The target is a heavy-metal-associated domain-containing protein from an Acidimicrobiia bacterium.

Target sequence: MTRPEESTMETLDISVPTVHCRSCKLTIEEALEELDGISTSDVDVDAKRVTVSYDPGAVEPAAISSAIEQAGYPVGR

Starting binder: SLYEIESVMKQLANAKKRIDRIKAAGKIDPQTVSDNEKLRDFLMMQANKLKAGGKGDLEKLKANLKELDDSVAELEALL

Predicted complex (target, then binder):
């Protein structure tokens, strides 16, 4: 099988203005772990940003944003 | 195991009581209290999924419970 199905992970960088502590970071990271297709996630508490490496064939950016919001952390523009 | 899952759930119920006391004391930033409440609630949801036979990682759940416990203890020390 010679399909070009190699990892084509994309990066999404999301503003999460209400993140300010480790509990926020853990909650967001665990919410993202519930999704299939997430390779890595990192919450930068100081910058108020979440960086997600994901498989666009397995998960949509909107689902990533929705998971963060459902965890209680509104995403910014 | 089921015993371990139930132990986690008991510790999360205790954490809720501790967070409620922190909140009532009125000395901790409400956003910080809320963040600990959200984490506790999320971990309880994960524990319930595991108890029901659902997908999950008990060792990761236990590690996150320790992080929650450490966070709550830090806040109690500020009272």
């Amino acid at each position: 099988m010679t399909r070009p199905e190699e990892s084509t992970m994309e990066t999404l960088d999301i503003s999460v203005p209400t993140v300010h502590c480790r509990s926020c970071k853990l909650t967001i990271e665990e919410a993202l772990e519930e999704l299939d297709g997430i390779s890595t996630s990192d919450v930068d508490v100081d910058a108020k940003r979440v960086t997600v490496s994901y498989d666009p064939g397995a998960v949509e950016p909107a689902a990533i944003s929705s998971a963060i919001e459902q965890a209680g952390y509104p995403v910014g523009r | 195991s089921l015993y371990e899952i139930e132990s986690v759930m008991k510790q999360l119920a205790n954490a809720k009581k501790r967070i409620d006391r922190i909140k009532a004391a009125g000395k901790i930033d409400p956003q910080t209290v809320s963040d600990n409440e959200k984490l506790r609630d999320f971990l309880m949801m994960q524990a319930n999924k595991l108890k029901a036979g659902g997908k999950g990682d008990l060792e990761k759940l236990k590690a996150n419970l320790k992080e929650l416990d450490d966070s709550v203890a830090e806040l109690e020390a500020l009272l």

All structures here are computed models, so every effect on binding is a prediction rather than a measurement.

## Positions 38 and 64

Q: Binder K38 lies against target G72 and Y73, and binder N64 hydrogen-bonds to target E30. What happens with K to Q at position 38 and N to F at position 64?

A: Predicted affinity is far lower than for the starting binder, our first baseline, and no reliable binding pose emerges. Losing a positive charge or a polar partner for E30 could be responsible.

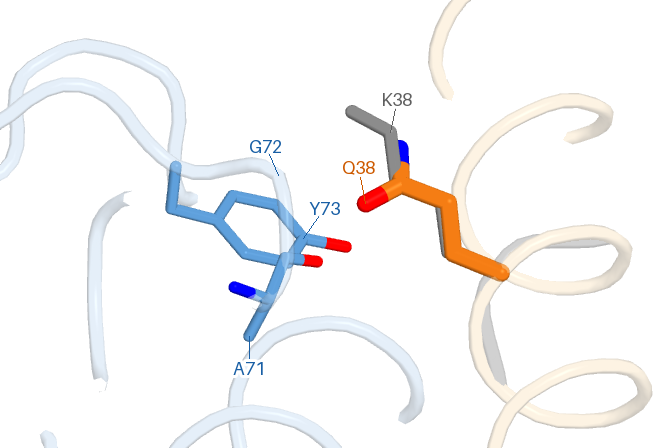
K to Q at position 38, overlaid on the baseline pose, with the old side chain gray, the new one orange and target A71, G72 and Y73 blue. Only one of the repeated predictions is pictured each time, with dashes for its possible hydrogen bonds; the text counts only contacts that most of the models share.

## Positions 29 and 31

Q: Binder D29 grazes target H20, while binder Q31 rests against it. How about D to T at position 29 and Q to H at position 31?

A: The pair is predicted to diminish binding sharply. The complex is too uncertain for its contacts to explain why.

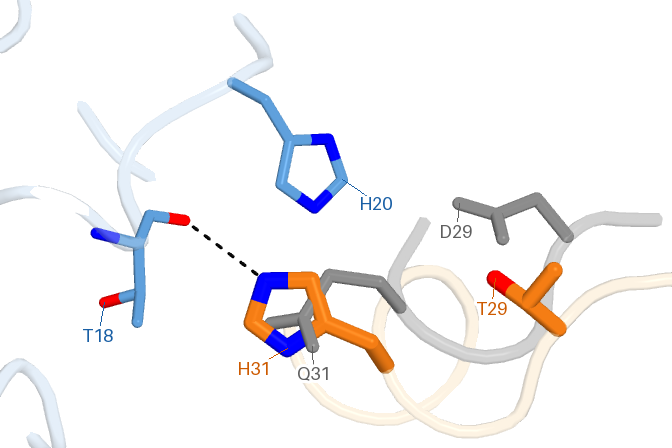
D to T at position 29 and Q to H at position 31, near target T18 and H20.

## Positions 39 and 67

Q: Binder L39 nestles against target S23, L26 and T27, and binder E67 forms a salt bridge with target R22. What do L to E at position 39 and E to K at position 67 do?

A: Predicted affinity is much lower, with no dependable pose. Burying a carboxylate is probably costly, and the lysine may repel R22.

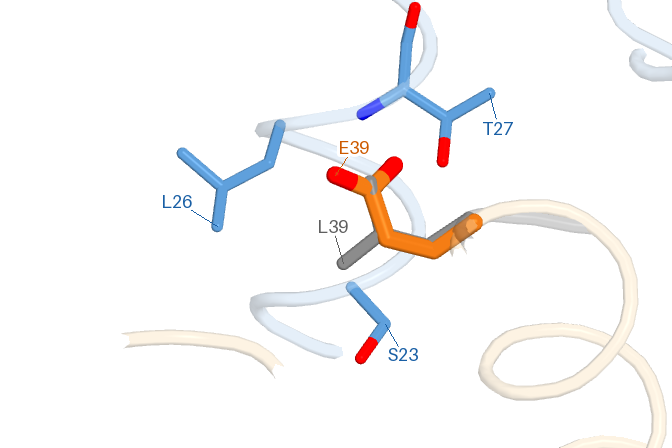
L to E at position 39, overlaid on the baseline pose beside target S23, L26 and T27.

## Positions 35 and 42

Q: Binder D35 hydrogen-bonds to target H20 and Y73, while binder F42 covers target E30, A31 and E34. What follows from D to Y at position 35 and F to M at position 42?

A: This candidate has far lower predicted affinity and cannot be placed reliably. Tyrosine may be too bulky for the aspartate's niche, though the methionine could also contribute.

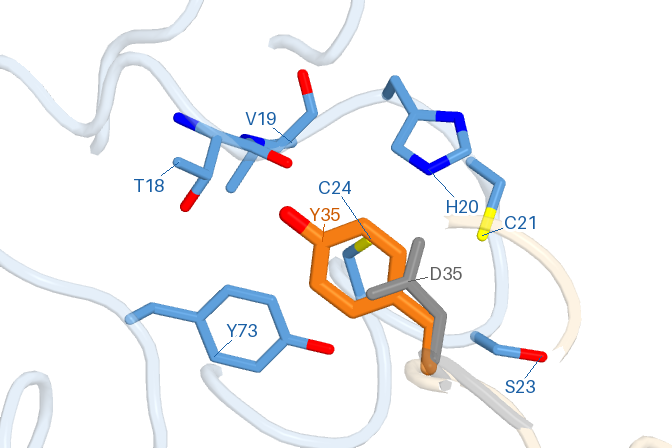
D to Y at position 35, overlaid on the baseline pose near target H20, C21, C24 and Y73.

## Positions 39 and 42

Q: From the binder's second helix, L39 and F42 lean on the target helix spanning S23 to E34. What about L to V at position 39 and F to T at position 42?

A: They are predicted to diminish binding greatly, leaving the pose uncertain. These shorter, beta-branched side chains may reach the target poorly and destabilize their own helix.

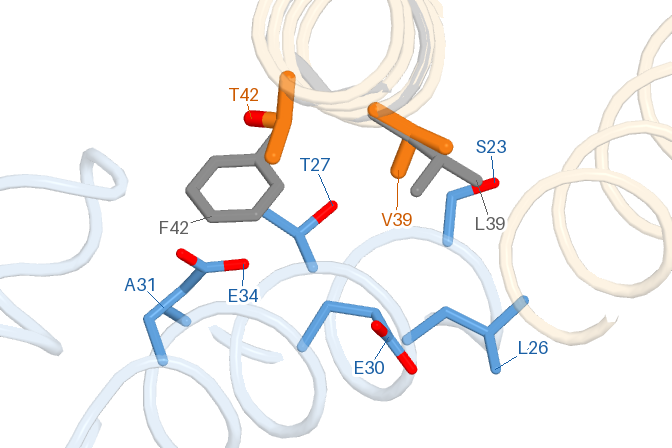
L to V at position 39 and F to T at position 42, overlaid on the baseline pose along target L26, T27 and E30.

## Positions 64 and 67

Q: On the binder's third helix, N64 and E67 engage target E30 and R22, respectively. How do N to Q at position 64 and E to A at position 67 fare?

A: Predicted affinity is far lower, and no convincing complex forms. Alanine cannot keep the salt bridge, and the longer glutamine may misplace its amide.

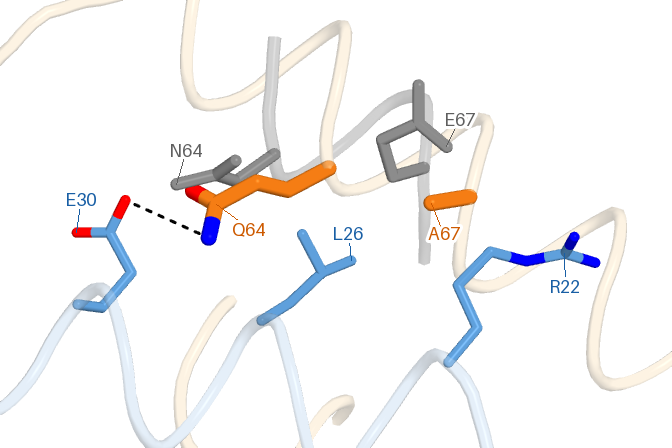
N to Q at position 64 and E to A at position 67, with target R22, L26 and E30.

## Positions 31 and 35

Q: Binder Q31 and D35 both contact target H20. What comes of Q to N at position 31 and D to Y at position 35?

A: The result is much lower predicted affinity, without a trustworthy pose. Both candidates carrying this tyrosine fare badly, which suggests crowding, although neither isolates it.

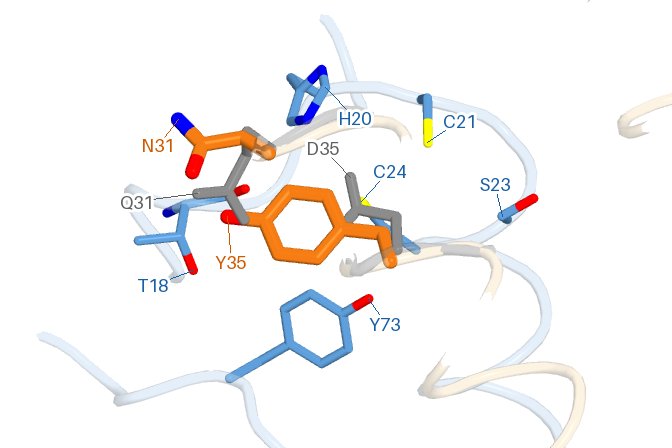
Q to N at position 31 and D to Y at position 35, overlaid on the baseline pose near target H20 and Y73.

## Revisiting 38 and 64

Q: Binder K38 hydrogen-bonds to the backbone of target G72, and binder N64 to target E30. What about K to E at position 38 and N to L at position 64?

A: Predicted affinity is far lower, and the pose is unresolved. Neither new side chain normally donates hydrogen bonds, and glutamate may sit poorly beside a backbone carbonyl.

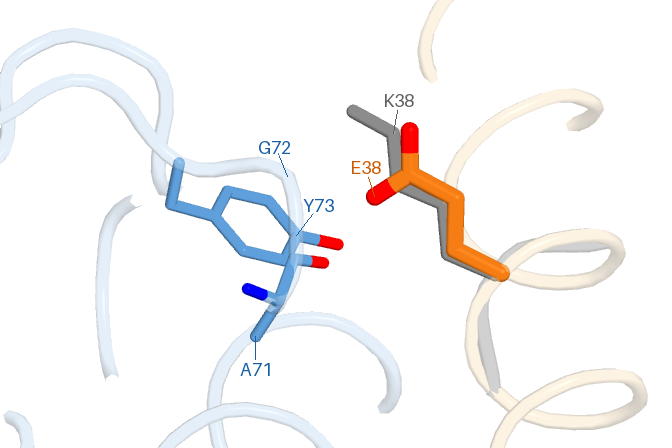
K to E at position 38, overlaid on the baseline pose beside target A71, G72 and Y73.

## Revisiting 39 and 42

Q: Binder L39 and F42 offer nonpolar surfaces to target L26 and A31, respectively. What happens with L to N at position 39 and F to Y at position 42?

A: The mutations are predicted to diminish binding severely, and placement is unreliable. Polar groups plausibly cost too much to bury here.

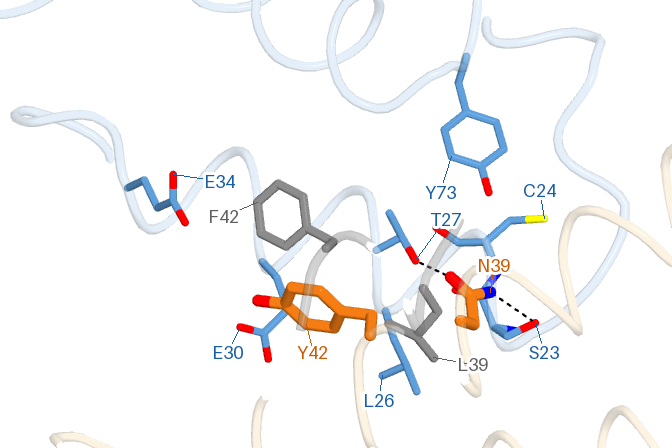
L to N at position 39 and F to Y at position 42, with target S23, L26, T27 and E30.

## Positions 36 and 79

Q: Binder N36 hydrogen-bonds to target S23, while the binder's terminal L79 makes no lasting target contact. What do N to D at position 36 and L to Q at position 79 bring?

A: Predicted affinity is higher, and both mutations enter the baseline. Binder D36 keeps the hydrogen bond and Q79 stays unengaged, so the contacts do not explain the gain. A negative charge may suit S23's location near the partially positive start of a helix, but either mutation could contribute.

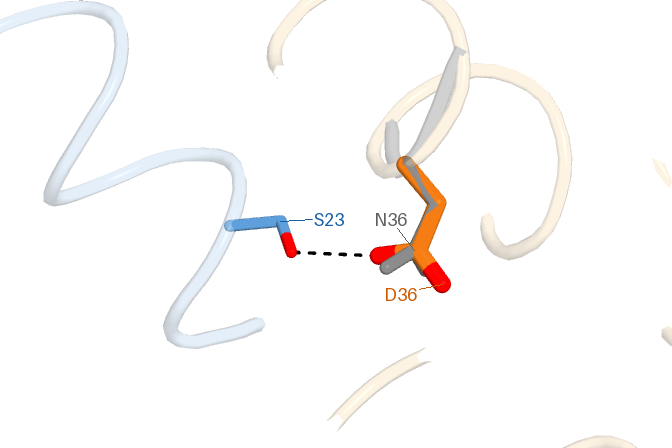
N to D at position 36, beside target S23.

## Revisiting 31 and 35

Q: Binder Q31 touches target H20, and binder D35 sits among target H20, C21, C24 and Y73. How about Q to R at position 31 and D to E at position 35?

A: Against the new baseline, predicted affinity is far lower, with no credible pose. Glutamate preserves the charge, so its extra length or the bulky arginine may be the problem.

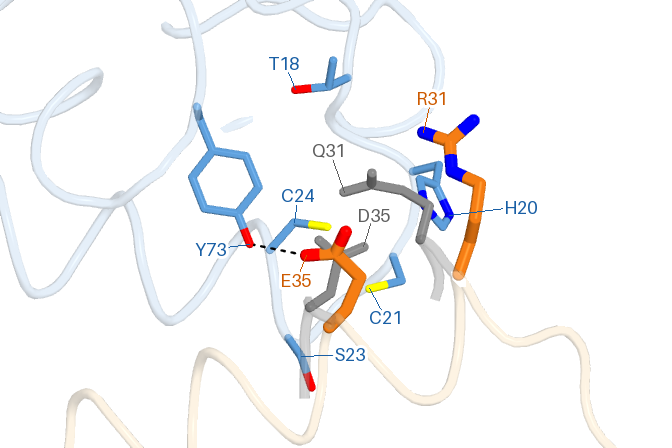
Q to R at position 31 and D to E at position 35, near target H20, C21, C24 and Y73.

## Positions 39 and 64

Q: Binder L39 meets target S23, L26 and T27, and binder N64 hydrogen-bonds to target E30. What follows from L to F at position 39 and N to E at position 64?

A: Predicted affinity is much lower. The binder adopts a different pose, with its F39 against target C21, S23 and C24 and its E64 disengaged. Ring bulk and repulsion from E30 are plausible causes.

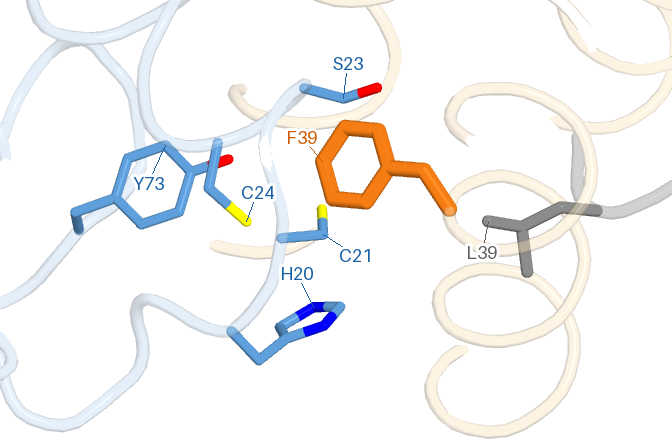
L to F at position 39, with the baseline binder overlaid on the new pose near target C21, S23 and C24.

## Positions 38 and 39

Q: Binder K38 contacts the target loop at G72 and Y73, while binder L39 contacts the target helix around L26. How do K to E at position 38 and L to F at position 39 fare?

A: Together they are predicted to diminish binding steeply, and no clear pose emerges. Charge reversal, crowding or both may be responsible.

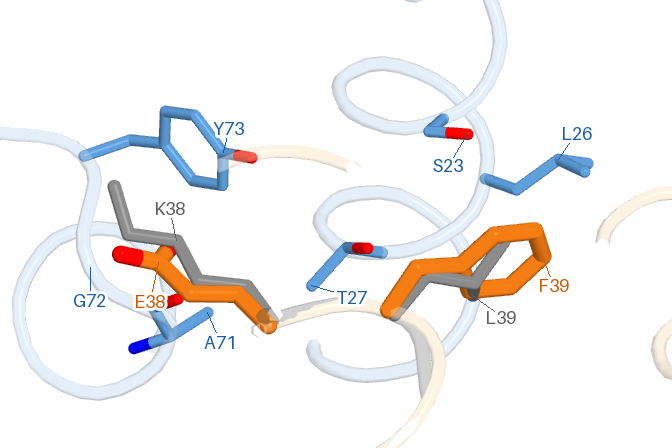
K to E at position 38 and L to F at position 39, overlaid on the baseline pose near target L26, T27, G72 and Y73.

## Positions 38 and 46

Q: Binder K38 hydrogen-bonds to target G72, and binder Q46 to target E30 and E34. What about K to R at position 38 and Q to K at position 46?

A: This candidate is predicted to boost binding and becomes the baseline. Binder K46 forms salt bridges with target E30, E33 and E34, while binder R38 rests on target G72 and Y73 without the old hydrogen bond. Binder K60 lets go of E30. Adding positive charge at this acidic patch likely helps, though neither mutation is tested alone.

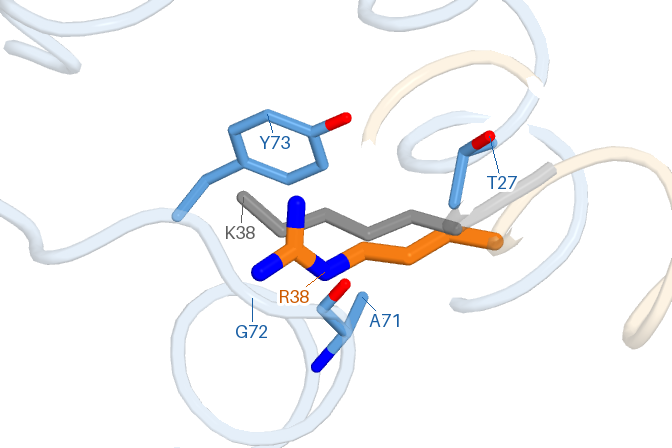
K to R at position 38, with target T27, A71, G72 and Y73.

## Positions 35 and 38

Q: Binder D35 links target H20 and Y73, and binder R38 lies over target G72 and Y73. What comes of D to E at position 35 and R to H at position 38?

A: Predicted affinity is far lower. Binder E35 keeps the H20 hydrogen bond but loses the one to Y73, and binder H38 only skims the target. Glutamate seems too long and histidine too short.

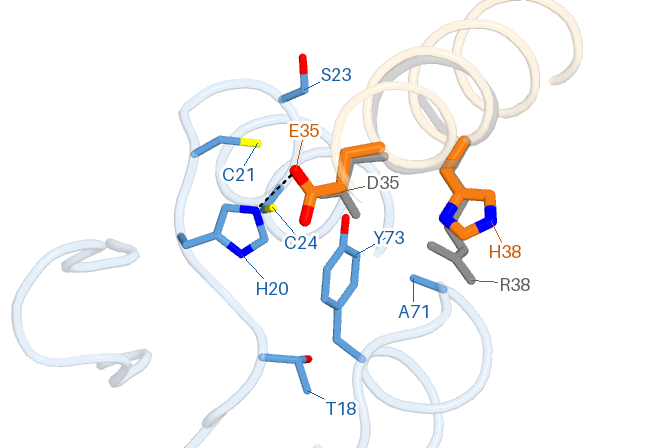
D to E at position 35 and R to H at position 38, near target H20, C24, A71 and Y73.

## Positions 38 and 60

Q: Binder R38 contacts target G72 and Y73, and binder K60 pairs with target E33. What do R to K at position 38 and K to G at position 60 do?

A: They are predicted to diminish binding. Binder K38 regains its hydrogen bond to G72, but binder G60 has no lasting target contact. Glycine removes a salt bridge and may loosen the third helix, and losing the arginine could matter too.

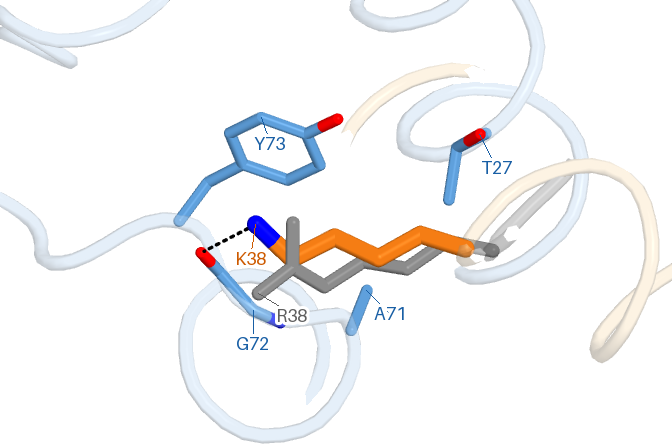
R to K at position 38, with target T27, A71, G72 and Y73.

## Positions 34 and 42

Q: Binder S34 has no consistent target partner, while binder F42 now touches target T27, E30, A31 and A71. What happens with S to A at position 34 and F to L at position 42?

A: Predicted affinity is higher, so the baseline takes both. Binder L42 keeps those contacts except A71, and binder K60 recovers its salt bridge to E30. Binder A34 stays off the interface but may stabilize its helix, and leucine may fit more snugly than the ring.

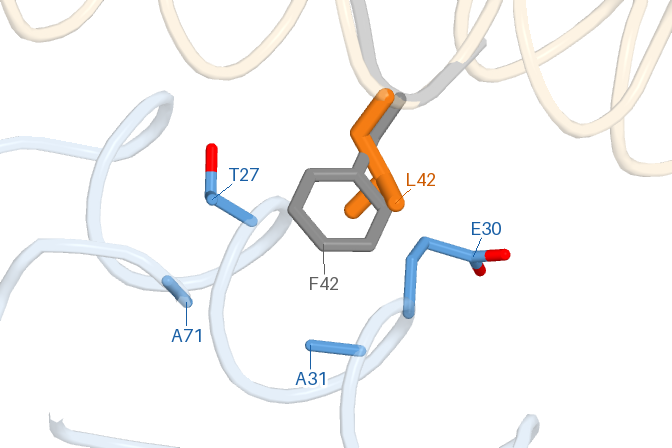
F to L at position 42, against target T27, E30, A31 and A71.

## What this target wants

The best design carries A34, D36, R38, L42, K46 and Q79. Its predicted affinity is far higher than the starting binder's, and its interface is modeled with confidence.

Final binder: SLYEIESVMKQLANAKKRIDRIKAAGKIDPQTVADDERLRDLLMMKANKLKAGGKGDLEKLKANLKELDDSVAELEALQ

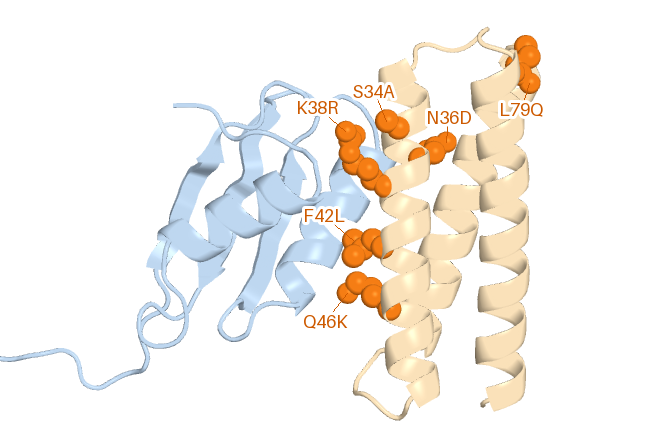
The final complex, with the target pale blue, the binder pale orange and the mutated side chains as orange spheres.

The predictions favor a second helix with short acids at binder positions 35 and 36, the first facing target H20 and Y73 and the second target S23. A long, positive side chain at 38 suits target G72 and Y73, while leucines at 39 and 42 fit along the target helix.

Around that center, the models favor matching charges and hydrogen bonds. Binder lysines at 46, 49 and 60 meet the target's acidic patch of E30, E33 and E34, and binder N64, E67 and S71 engage target E30, R22 and S23, respectively.

Because the mutations come in pairs, individual preferences remain inferences. Still, the predictions argue against enlarging binder position 35, putting an acid at 38 or 64, replacing the leucine at 39, or giving up the salt bridges at 60 and 67.